Q: What chemical problem does this site pose? The target is IscR, the iron-sulfur cluster assembly transcription regulator, from Bacillota.

A: It mixes lysines with nearby acids and greasy side chains. An antibody has to pair charge with opposite charge while still burying a nonpolar surface. The structures and every verdict here are computed, not measured, so whether anything truly binds remains unknown.

Q: Here are the sequences, numbered straight along each chain.
Target IscR: MKLSTKGRYGLMAMHRLSINYGKGPISISEIAKEENLSEAYLEQLFTLLKKSDLVKSSRGAKGGYQLKKAPNEIKIGEILNSLEGNISISCKNLNSSDCRGYNACEGSSCATKNILDTLQEKLDGVLDSLTLADME
Starting antibody, heavy and light variable domains: VH: QVQLQESGPGLVKPSQTLSLTCTVSGYSITRGGVWNWIRQHPGKGLEWIGYIYSEDETDYNPSLKSRVTISRDTSKNQFSLKLSSVTAADTAVYYCAREEGLGDYWGQGTLVTVSS VL: DVVMTQSPLSLPVTLGQPASISCRSSQSLLDDDGIALLEWFQQRPGQSPRLLIYGVSYRASGVPDRFSGSGSGTDFTLKISRVEAEDVGVYYCYQDTDDPETFGQGTKLEIK

Predicted starting complex, target first:
């Protein structure tokens, strides 16, 4: 399993907002400059983050973005779900053609499903326990 | 997979409180997300009712705000809609939905008819 | 409230031909960084709505590339390059830039 650049660069952008939490909004142009990222790519990432209600925008002379809530209240799993979609190593939580027959296992063939579902539960637990504040 | 399912009475008398529950499976509502109620009137299309956000913050459509309460029960992995003082104008299909950046998850919808 | 106005409200189309649906907002949906939370939903007969387009022009997961969105400010368009039978349904534009979130009236796409 490999995170895409959406997940990685999104975490970088959110970390920049975390550093500046309580100090006012930061424009996409400023984040792009500081993180050496494309403004167009950040626009797509912030569209997803704003749709997920993880950031808020401000209008005015020094408009920009800031976190919707404190860094210790924003889970890493929330950020990655917003940017990557459902993060899955089992088909328990997927509705894709790659997962056909996964839940229809019989007999001992269910042992593989059971261990992958268990790994998925552990991954979810980790993603829910880490917050943006843990990136300090 | 994340699945949402609405439940509650399909028939409600005028002036009573409409009460619906959305049961979520495949994702814990305590892990965050924006949990919405949306309704669809037969002749008027879709209307956003409100949402409940992580840490029990809510936001409601101003047109309904005086009559709407959205709450959650984390022990049952559910969130609920209460709409008080209903009239025939509240007859609609009610959907619960979770916003995710790349896509949405919607329940199947439940018809609620307000009739004497 | 931001009023979202769709046209046409009924759109008969021949299979394989393009279709175009217009949506206008009563005020600009752009924030200062050029981001608009303008979305398009598809509702097939008897089904729940499905997200097609977010952020004006980005396709949601699993949406075919024959769907495209464009526009700016107050004028937005959903295009289907070649209509297929499965595209029958009602299409809604939606904005989440300003509270309250609001939908257009819907455009019913039919095969003639």
């Amino acid at each position: 399993m490999k995170l895409s650049t959406k997940g990685r660069y999104g975490l970088m952008a959110m970390h920049r907002l975390s550093i500046n939490y309580g100090k006012g909004p930061i424009s996409i142009s400023e984040i792009a400059k500081e993180e050496n990222l494309s403004e167009a790519y950040l626009e797509q990432l912030f569209t997803l983050l704003k749709k997920s209600d993880l950031v808020k925008s401000s209008r005015g002379a020094k408009g920009g973005y800031q976190l919707k809530k404190a860094p210790n209240e924003i889970k890493i799993g929330e950020i990655l779900n917003s940017l990557e979609g459902n993060i899955s190593i089992s088909c328990k939580n997927l509705n894709s053609s790659d997962c056909r027959g996964y839940n229809a296992c019989e007999g001992s063939s269910c042992a593989t499903k059971n261990i992958l579902d268990t790994l998925q539960e552990k991954l979810d637990g980790v993603l829910d326990s880490l917050t943006l504040a843990d990136m300090e | 997979q994340v699945q949402l399912q609405e439940s509650g009475p399909g028939l409600v008398k005028p002036s009573q409180t409409l009460s619906l529950t959305c049961t979520v499976s495949g994702y814990s509502i305590t892990r965050g997300g924006v949990w919405n109620w949306i309704r669809q009137h037969p002749g008027k299309g879709l209307e956003w009712i409100g949402y409940i956000y992580s840490e029990d913050e809510t936001d409601y459509n101003p047109s309904l705000k005086s009559r709407v309460t959205i709450s959650r029960d984390t022990s049952k992995n559910q969130f609920s809609l209460k709409l008080s003082s209903v009239t025939a104008a509240d007859t609609a299909v009610y959907y619960c939905a979770r916003e995710e950046g790349l896509g949405d998850y919607w329940g199947q919808g439940t018809l609620v008819t307000v009739s004497s | 409230d931001v009023v979202m106005t769709q046209s046409p409200l009924s759109l008969p189309v021949t299979l394989g031909q393009p279709a175009s649906i217009s949506c206008r907002s009563s005020q600009s949906l752009l924030d200062d960084d050029g981001i608009a939370l303008l979305e398009w939903f598809q509702q097939r007969p008897g089904q729940s709505p499905r997200l097609l387009i977010y952020g004006v022009s980005y396709r949601a997961s699993g949406v075919p590339d024959r769907f495209s969105g464009s526009g700016s400010g107050t004028d937005f368009t959903l295009k289907i390059s070649r209509v297929e039978a499965e595209d029958v349904g009602v299409y809604y534009c939606y904005q989440d830039t300003d509270d309250p979130e609001t939908f257009g009236q819907g455009t019913k796409l039919e095969i003639k």
The first variant combines heavy G32S, V34K, Y53R and E100A. At the start, heavy G32 only grazes target E78, V34 packs against target D53, Y53 touches target D53 and K69, and E100 reaches target G85 and N86. Does the binder become less sticky?

A: No, it is predicted to become stickier, so all four mutations carry forward. R53 now forms a salt bridge with target D53, though it also sits near the like-charged target K68. S32 and A100 make only light contacts, and K34 makes none that lasts. Opposite charge at D53 is a plausible contributor, but the four mutations aren't separated.

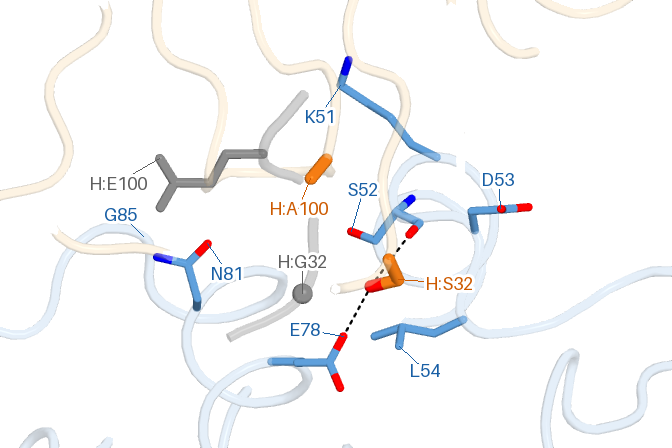
Heavy E100A and G32S, with the old side chains gray, the new ones orange, and target residues including S52, E78 and G85 blue. In every panel, a dashed line is a polar contact in that particular model; some don't hold up in repeat predictions, and the text doesn't count them.

Q: Next, heavy L102S with light I35D. Heavy L102 packs on target L48 and shares a backbone hydrogen bond with target S82; light I35 packs on target T47 and Y65. Would this pair compromise the hold?

A: Yes, the hold is predicted to weaken, and the running best stays. S102 keeps the L48 and S82 contacts and adds hydrogen bonds to the target backbone. D35 gains a salt bridge with target K50 but sits near the like-charged target E43. Swapping a greasy side chain for a charged one may cost more packing than the new bridge repays.

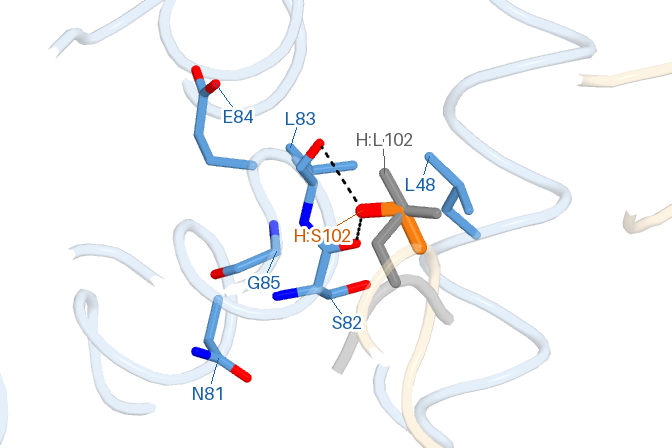
Heavy L102S beside target residues L48, S82, E84 and G85.

Q: Now heavy R31S with light D99V. Heavy R31 forms a salt bridge with target D128; light D99 has no steady target contact. Gain, loss or neutral?

A: Gain, by prediction, and both mutations carry forward. S31 hydrogen-bonds target E78, V99 still touches nothing steadily, and heavy E57 picks up a salt bridge with target K68. That new charge pair may offset the one lost at D128.

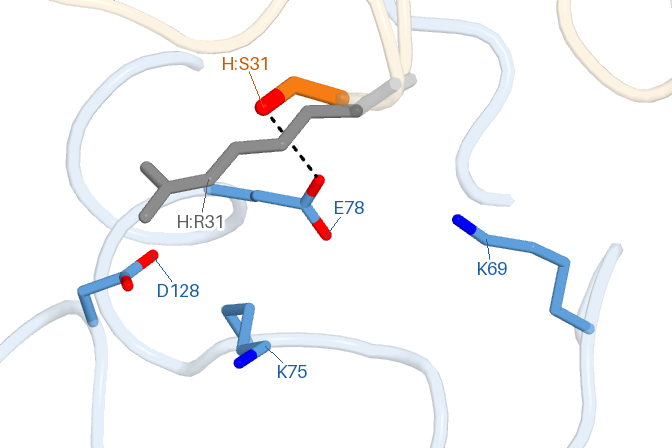
Heavy R31S beside target residues K75, E78 and D128.

Q: How does heavy S32R with light I35G compare with the running best? Heavy S32 hydrogen-bonds the target at S52 and E78 and packs on L54; light I35 packs on target F46 and T47.

A: It is predicted to underperform badly, so neither mutation is kept. R32 packs on target E78 but loses S52 and L54, while G35 has no steady contact. The heavy E57 bridge to target K68 goes too. Glycine has no side chain to fill the greasy spot, a likely part of the loss.

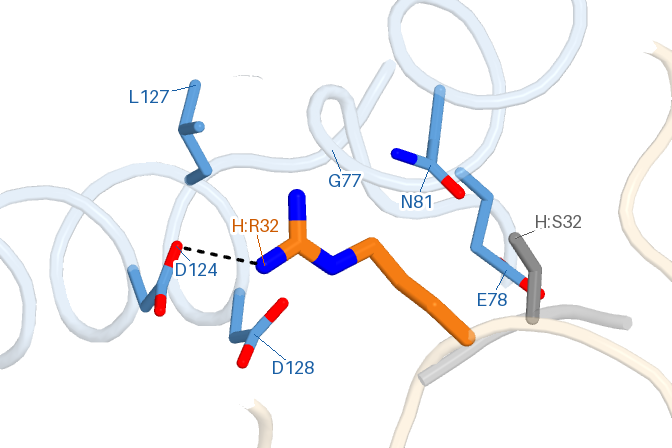
Heavy S32R beside target residues E78, N81 and D128, with the old binder laid onto the new pose.

Q: Consider heavy G101E with Y105L. The backbone of heavy G101 hydrogen-bonds target S52, and Y105 hydrogen-bonds target N81. What happens to binding?

A: Binding is predicted to fall sharply; the running best stands. The pose shifts, E101 only grazes target L48, S52 and S82, and L105 touches nothing steadily. Leucine's side chain cannot hydrogen-bond as tyrosine's does, which may explain part of the drop.

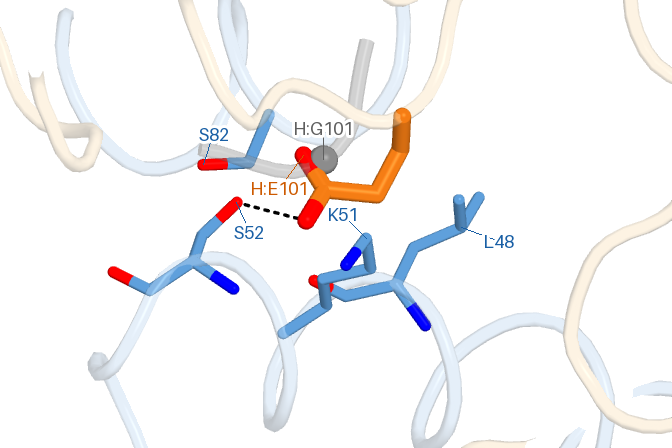
Heavy G101E beside target residues L48, K51, S52 and S82.

Q: The next variant carries heavy Y27D and L102D with light Y54T and G55Y. Heavy Y27 packs on target N81, and L102 on target L48 and E84. Light Y54 packs on target L48 and hydrogen-bonds Q44, while G55 grazes T47. Is the binder less sticky?

A: Yes, far less sticky by prediction, and nothing is kept. The model gives no dependable placement, so there are no new contacts to interpret. One possible factor is D102, which would put an acid where the leucine had sat against target E84.

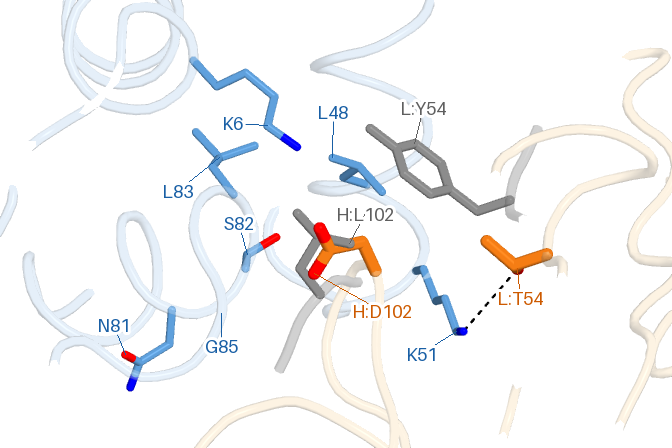
Heavy L102D and light Y54T beside target residues L48, K51, S82 and G85.

Q: Would heavy G33L and G101Y, with light D32K and I35M, compromise the hold? Both heavy glycines make backbone hydrogen bonds to target S52. Light D32 grazes target R59, and I35 packs on target F46 and T47.

A: Very likely, with a large predicted loss, so the running best is unchanged. Again the modelled pose is too uncertain to show what replaces those contacts. Bulky side chains at two glycines that sit close to the target may crowd it, though the four mutations can't be told apart.

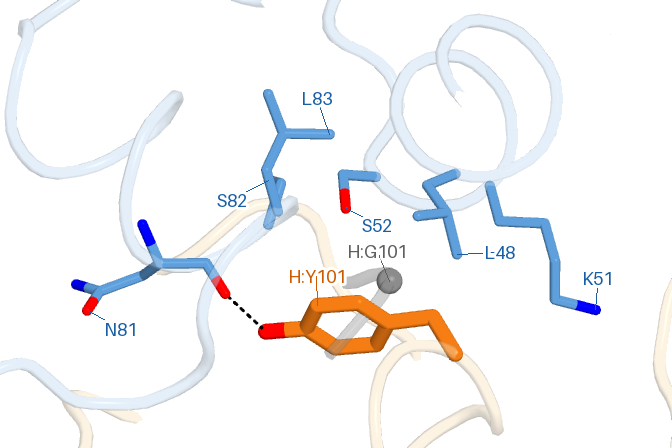
Heavy G101Y beside target residues K51, S52, N81 and S82.

Q: Take heavy R53K, A100E and L102S with light I35D. Heavy R53 bridges target D53, A100 sits on target S52, L102 packs on target L48 and E84, and light I35 packs on target F46 and T47. Gain, loss or neutral?

A: Loss, and a large one by prediction; all four are dropped. No trustworthy pose emerges. K53 keeps the positive charge, so lost charge there is an unlikely cause. The acid at light 35, replacing a greasy side chain, is a more plausible one.

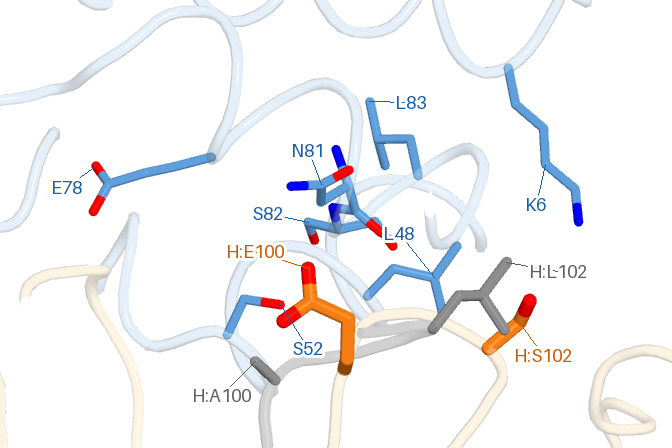
Heavy L102S and A100E beside target residues L48, S52, E78 and S82.

Q: How does heavy A100D with G101W compare? Both old residues make backbone hydrogen bonds to target S52, and A100 also packs there.

A: It is predicted to do far worse than the running best, which stays. The pose can't be relied on, so the new contacts are unknown. Tryptophan is much larger than glycine and may not fit so close to the target.

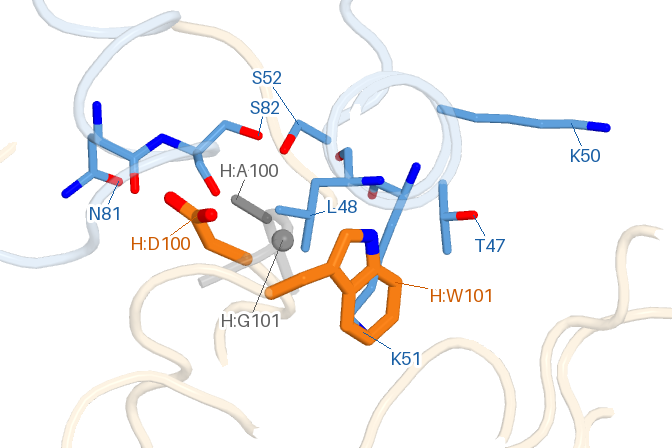
Heavy A100D and G101W beside target residues L48, K51, S52 and S82, laid onto the earlier design's pose.

Q: What does heavy S32V with L102G do to binding? Heavy S32 still hydrogen-bonds target S52 and E78, and L102 packs on target L48 and E84.

A: Binding is predicted to decrease, and neither mutation is kept. The pose shifts: V32 packs on target E78, G102 only grazes L48, and heavy Y27 gains a hydrogen bond to target N81. Valine's side chain can't replace serine's hydrogen bond to S52, a likely part of the cost.

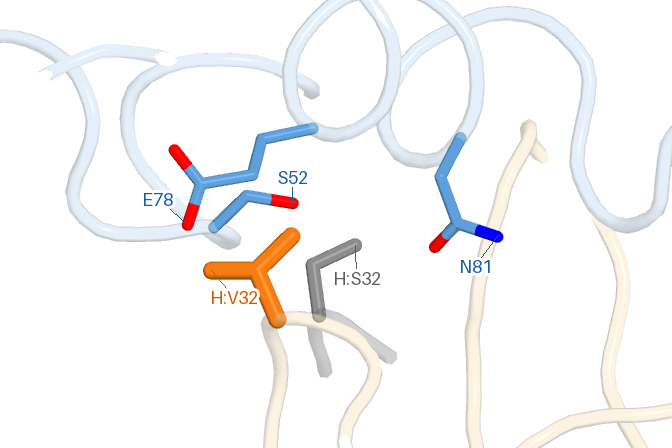
Heavy S32V beside target residues S52, E78 and N81, with the old binder laid onto the new pose.

Q: Next come heavy S32P and R53Y with light D32E and Y58L. Heavy S32 and R53 make the contacts already described, light D32 grazes target R59, and Y58 packs on target Q44. Does stickiness drop?

A: Yes, steeply, by prediction, and the running best holds. There is no reliable pose to read. Y53 lacks the positive charge that R53 offers target D53, which may matter, but any of the four could be responsible.

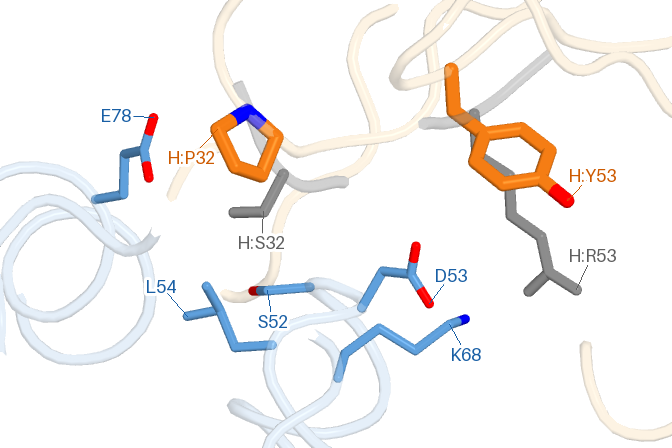
Heavy S32P and R53Y beside target residues S52, D53, K68 and E78.

Q: Would heavy E99M with L102S compromise the hold? Heavy E99 forms a salt bridge with target K51, and L102 packs on target L48 and E84.

A: Unlikely; the hold is predicted to tighten, and both mutations carry forward. M99 and S102 make only slight contacts. Elsewhere, light D33 hydrogen-bonds the target backbone at I28, and light I35 packs on I28. The contacts don't fully explain the gain, but target K51 still has acidic partners in heavy D104 and light E39.

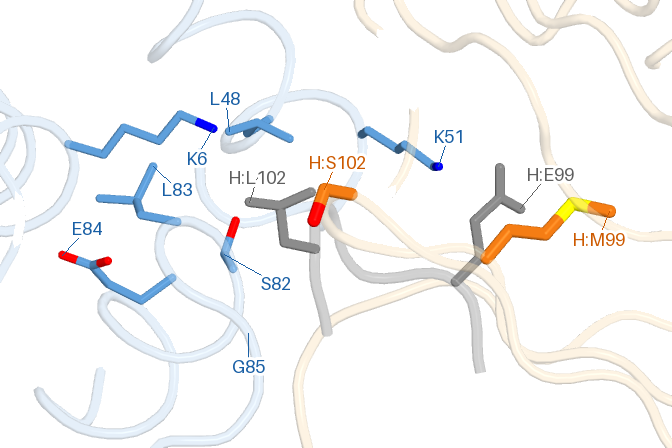
Heavy L102S and E99M beside target residues L48, K51, S82 and E84.

Q: Now light I35D with Y54T. Light I35 packs on target I28, F46, T47 and Y65, and Y54 on target T47 and L48. Gain, loss or neutral?

A: Loss, by prediction, so the running best stays. The pose shifts; D35 bridges target K50, while T54 only grazes L48 and K51. Heavy D104 also loses its bridge to K51. Both mutations remove nonpolar surface, which the new charge pair apparently doesn't repay.

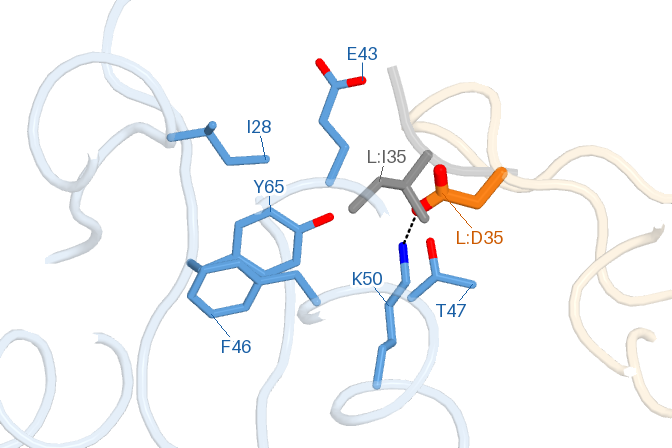
Light I35D beside target residues I28, F46, T47, K50 and Y65.

Q: And heavy E57S with light Y54T? Heavy E57 bridges target K68, and light Y54 packs on target T47 and L48.

A: It is predicted to fall far short of the running best, so neither is kept. The pose shifts, S57 has no steady contact, and T54 only grazes L48 and K51. S102 does gain contacts with target L48 and S82. Serine carries no charge to pair with K68, a likely part of the loss.

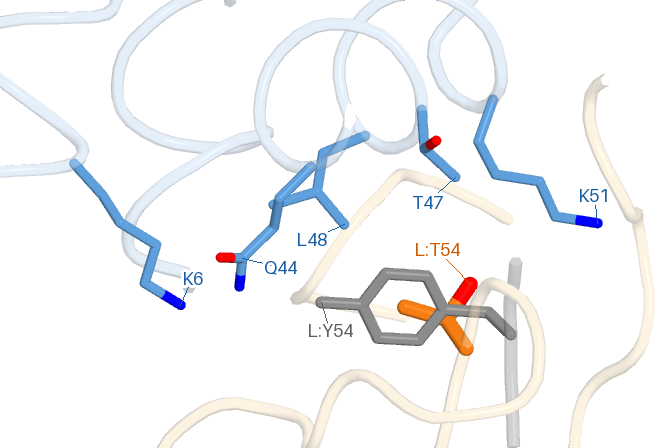
Light Y54T beside target residues Q44, T47, L48 and K51.

Q: Which design ends up best?

A: The one carrying heavy E99M and L102S on top of the earlier accepted mutations. It is predicted to be far better than the start, with moderate confidence in its interface.
Best design: VH: QVQLQESGPGLVKPSQTLSLTCTVSGYSITSSGKWNWIRQHPGKGLEWIGYIRSEDETDYNPSLKSRVTISRDTSKNQFSLKLSSVTAADTAVYYCARMAGSGDYWGQGTLVTVSS VL: DVVMTQSPLSLPVTLGQPASISCRSSQSLLDDDGIALLEWFQQRPGQSPRLLIYGVSYRASGVPDRFSGSGSGTDFTLKISRVEAEDVGVYYCYQDTDVPETFGQGTKLEIK

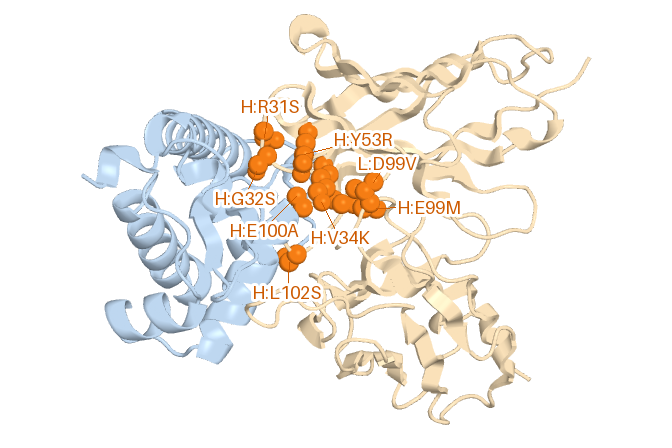
The whole final complex, with the target pale blue, the binder pale orange, and the side chains that differ from the start as orange spheres.

Q: So what does this target want from a binder?

A: The predictions favor acids facing its lysines: light D31 at K50, light E39 and heavy D104 at K51, and heavy E57 at K68. They also favor a positive side chain at heavy 53, facing target D53. Light 35 should stay greasy, ideally isoleucine, against I28, F46, T47 and Y65; aspartate, glycine and methionine there all appear in losing variants. Light Y54 seems worth keeping for its packing on T47 and L48.

Near target S52, small residues look safest: serine at heavy 32, glycine at 33 and 101, alanine at 100. Avoid bulk or acid at 101, and acid at 100. Heavy 102 is less clear, since serine appears in both winning and losing variants. Most of these mutations are tested in combination, so each lesson is a lean rather than a proof.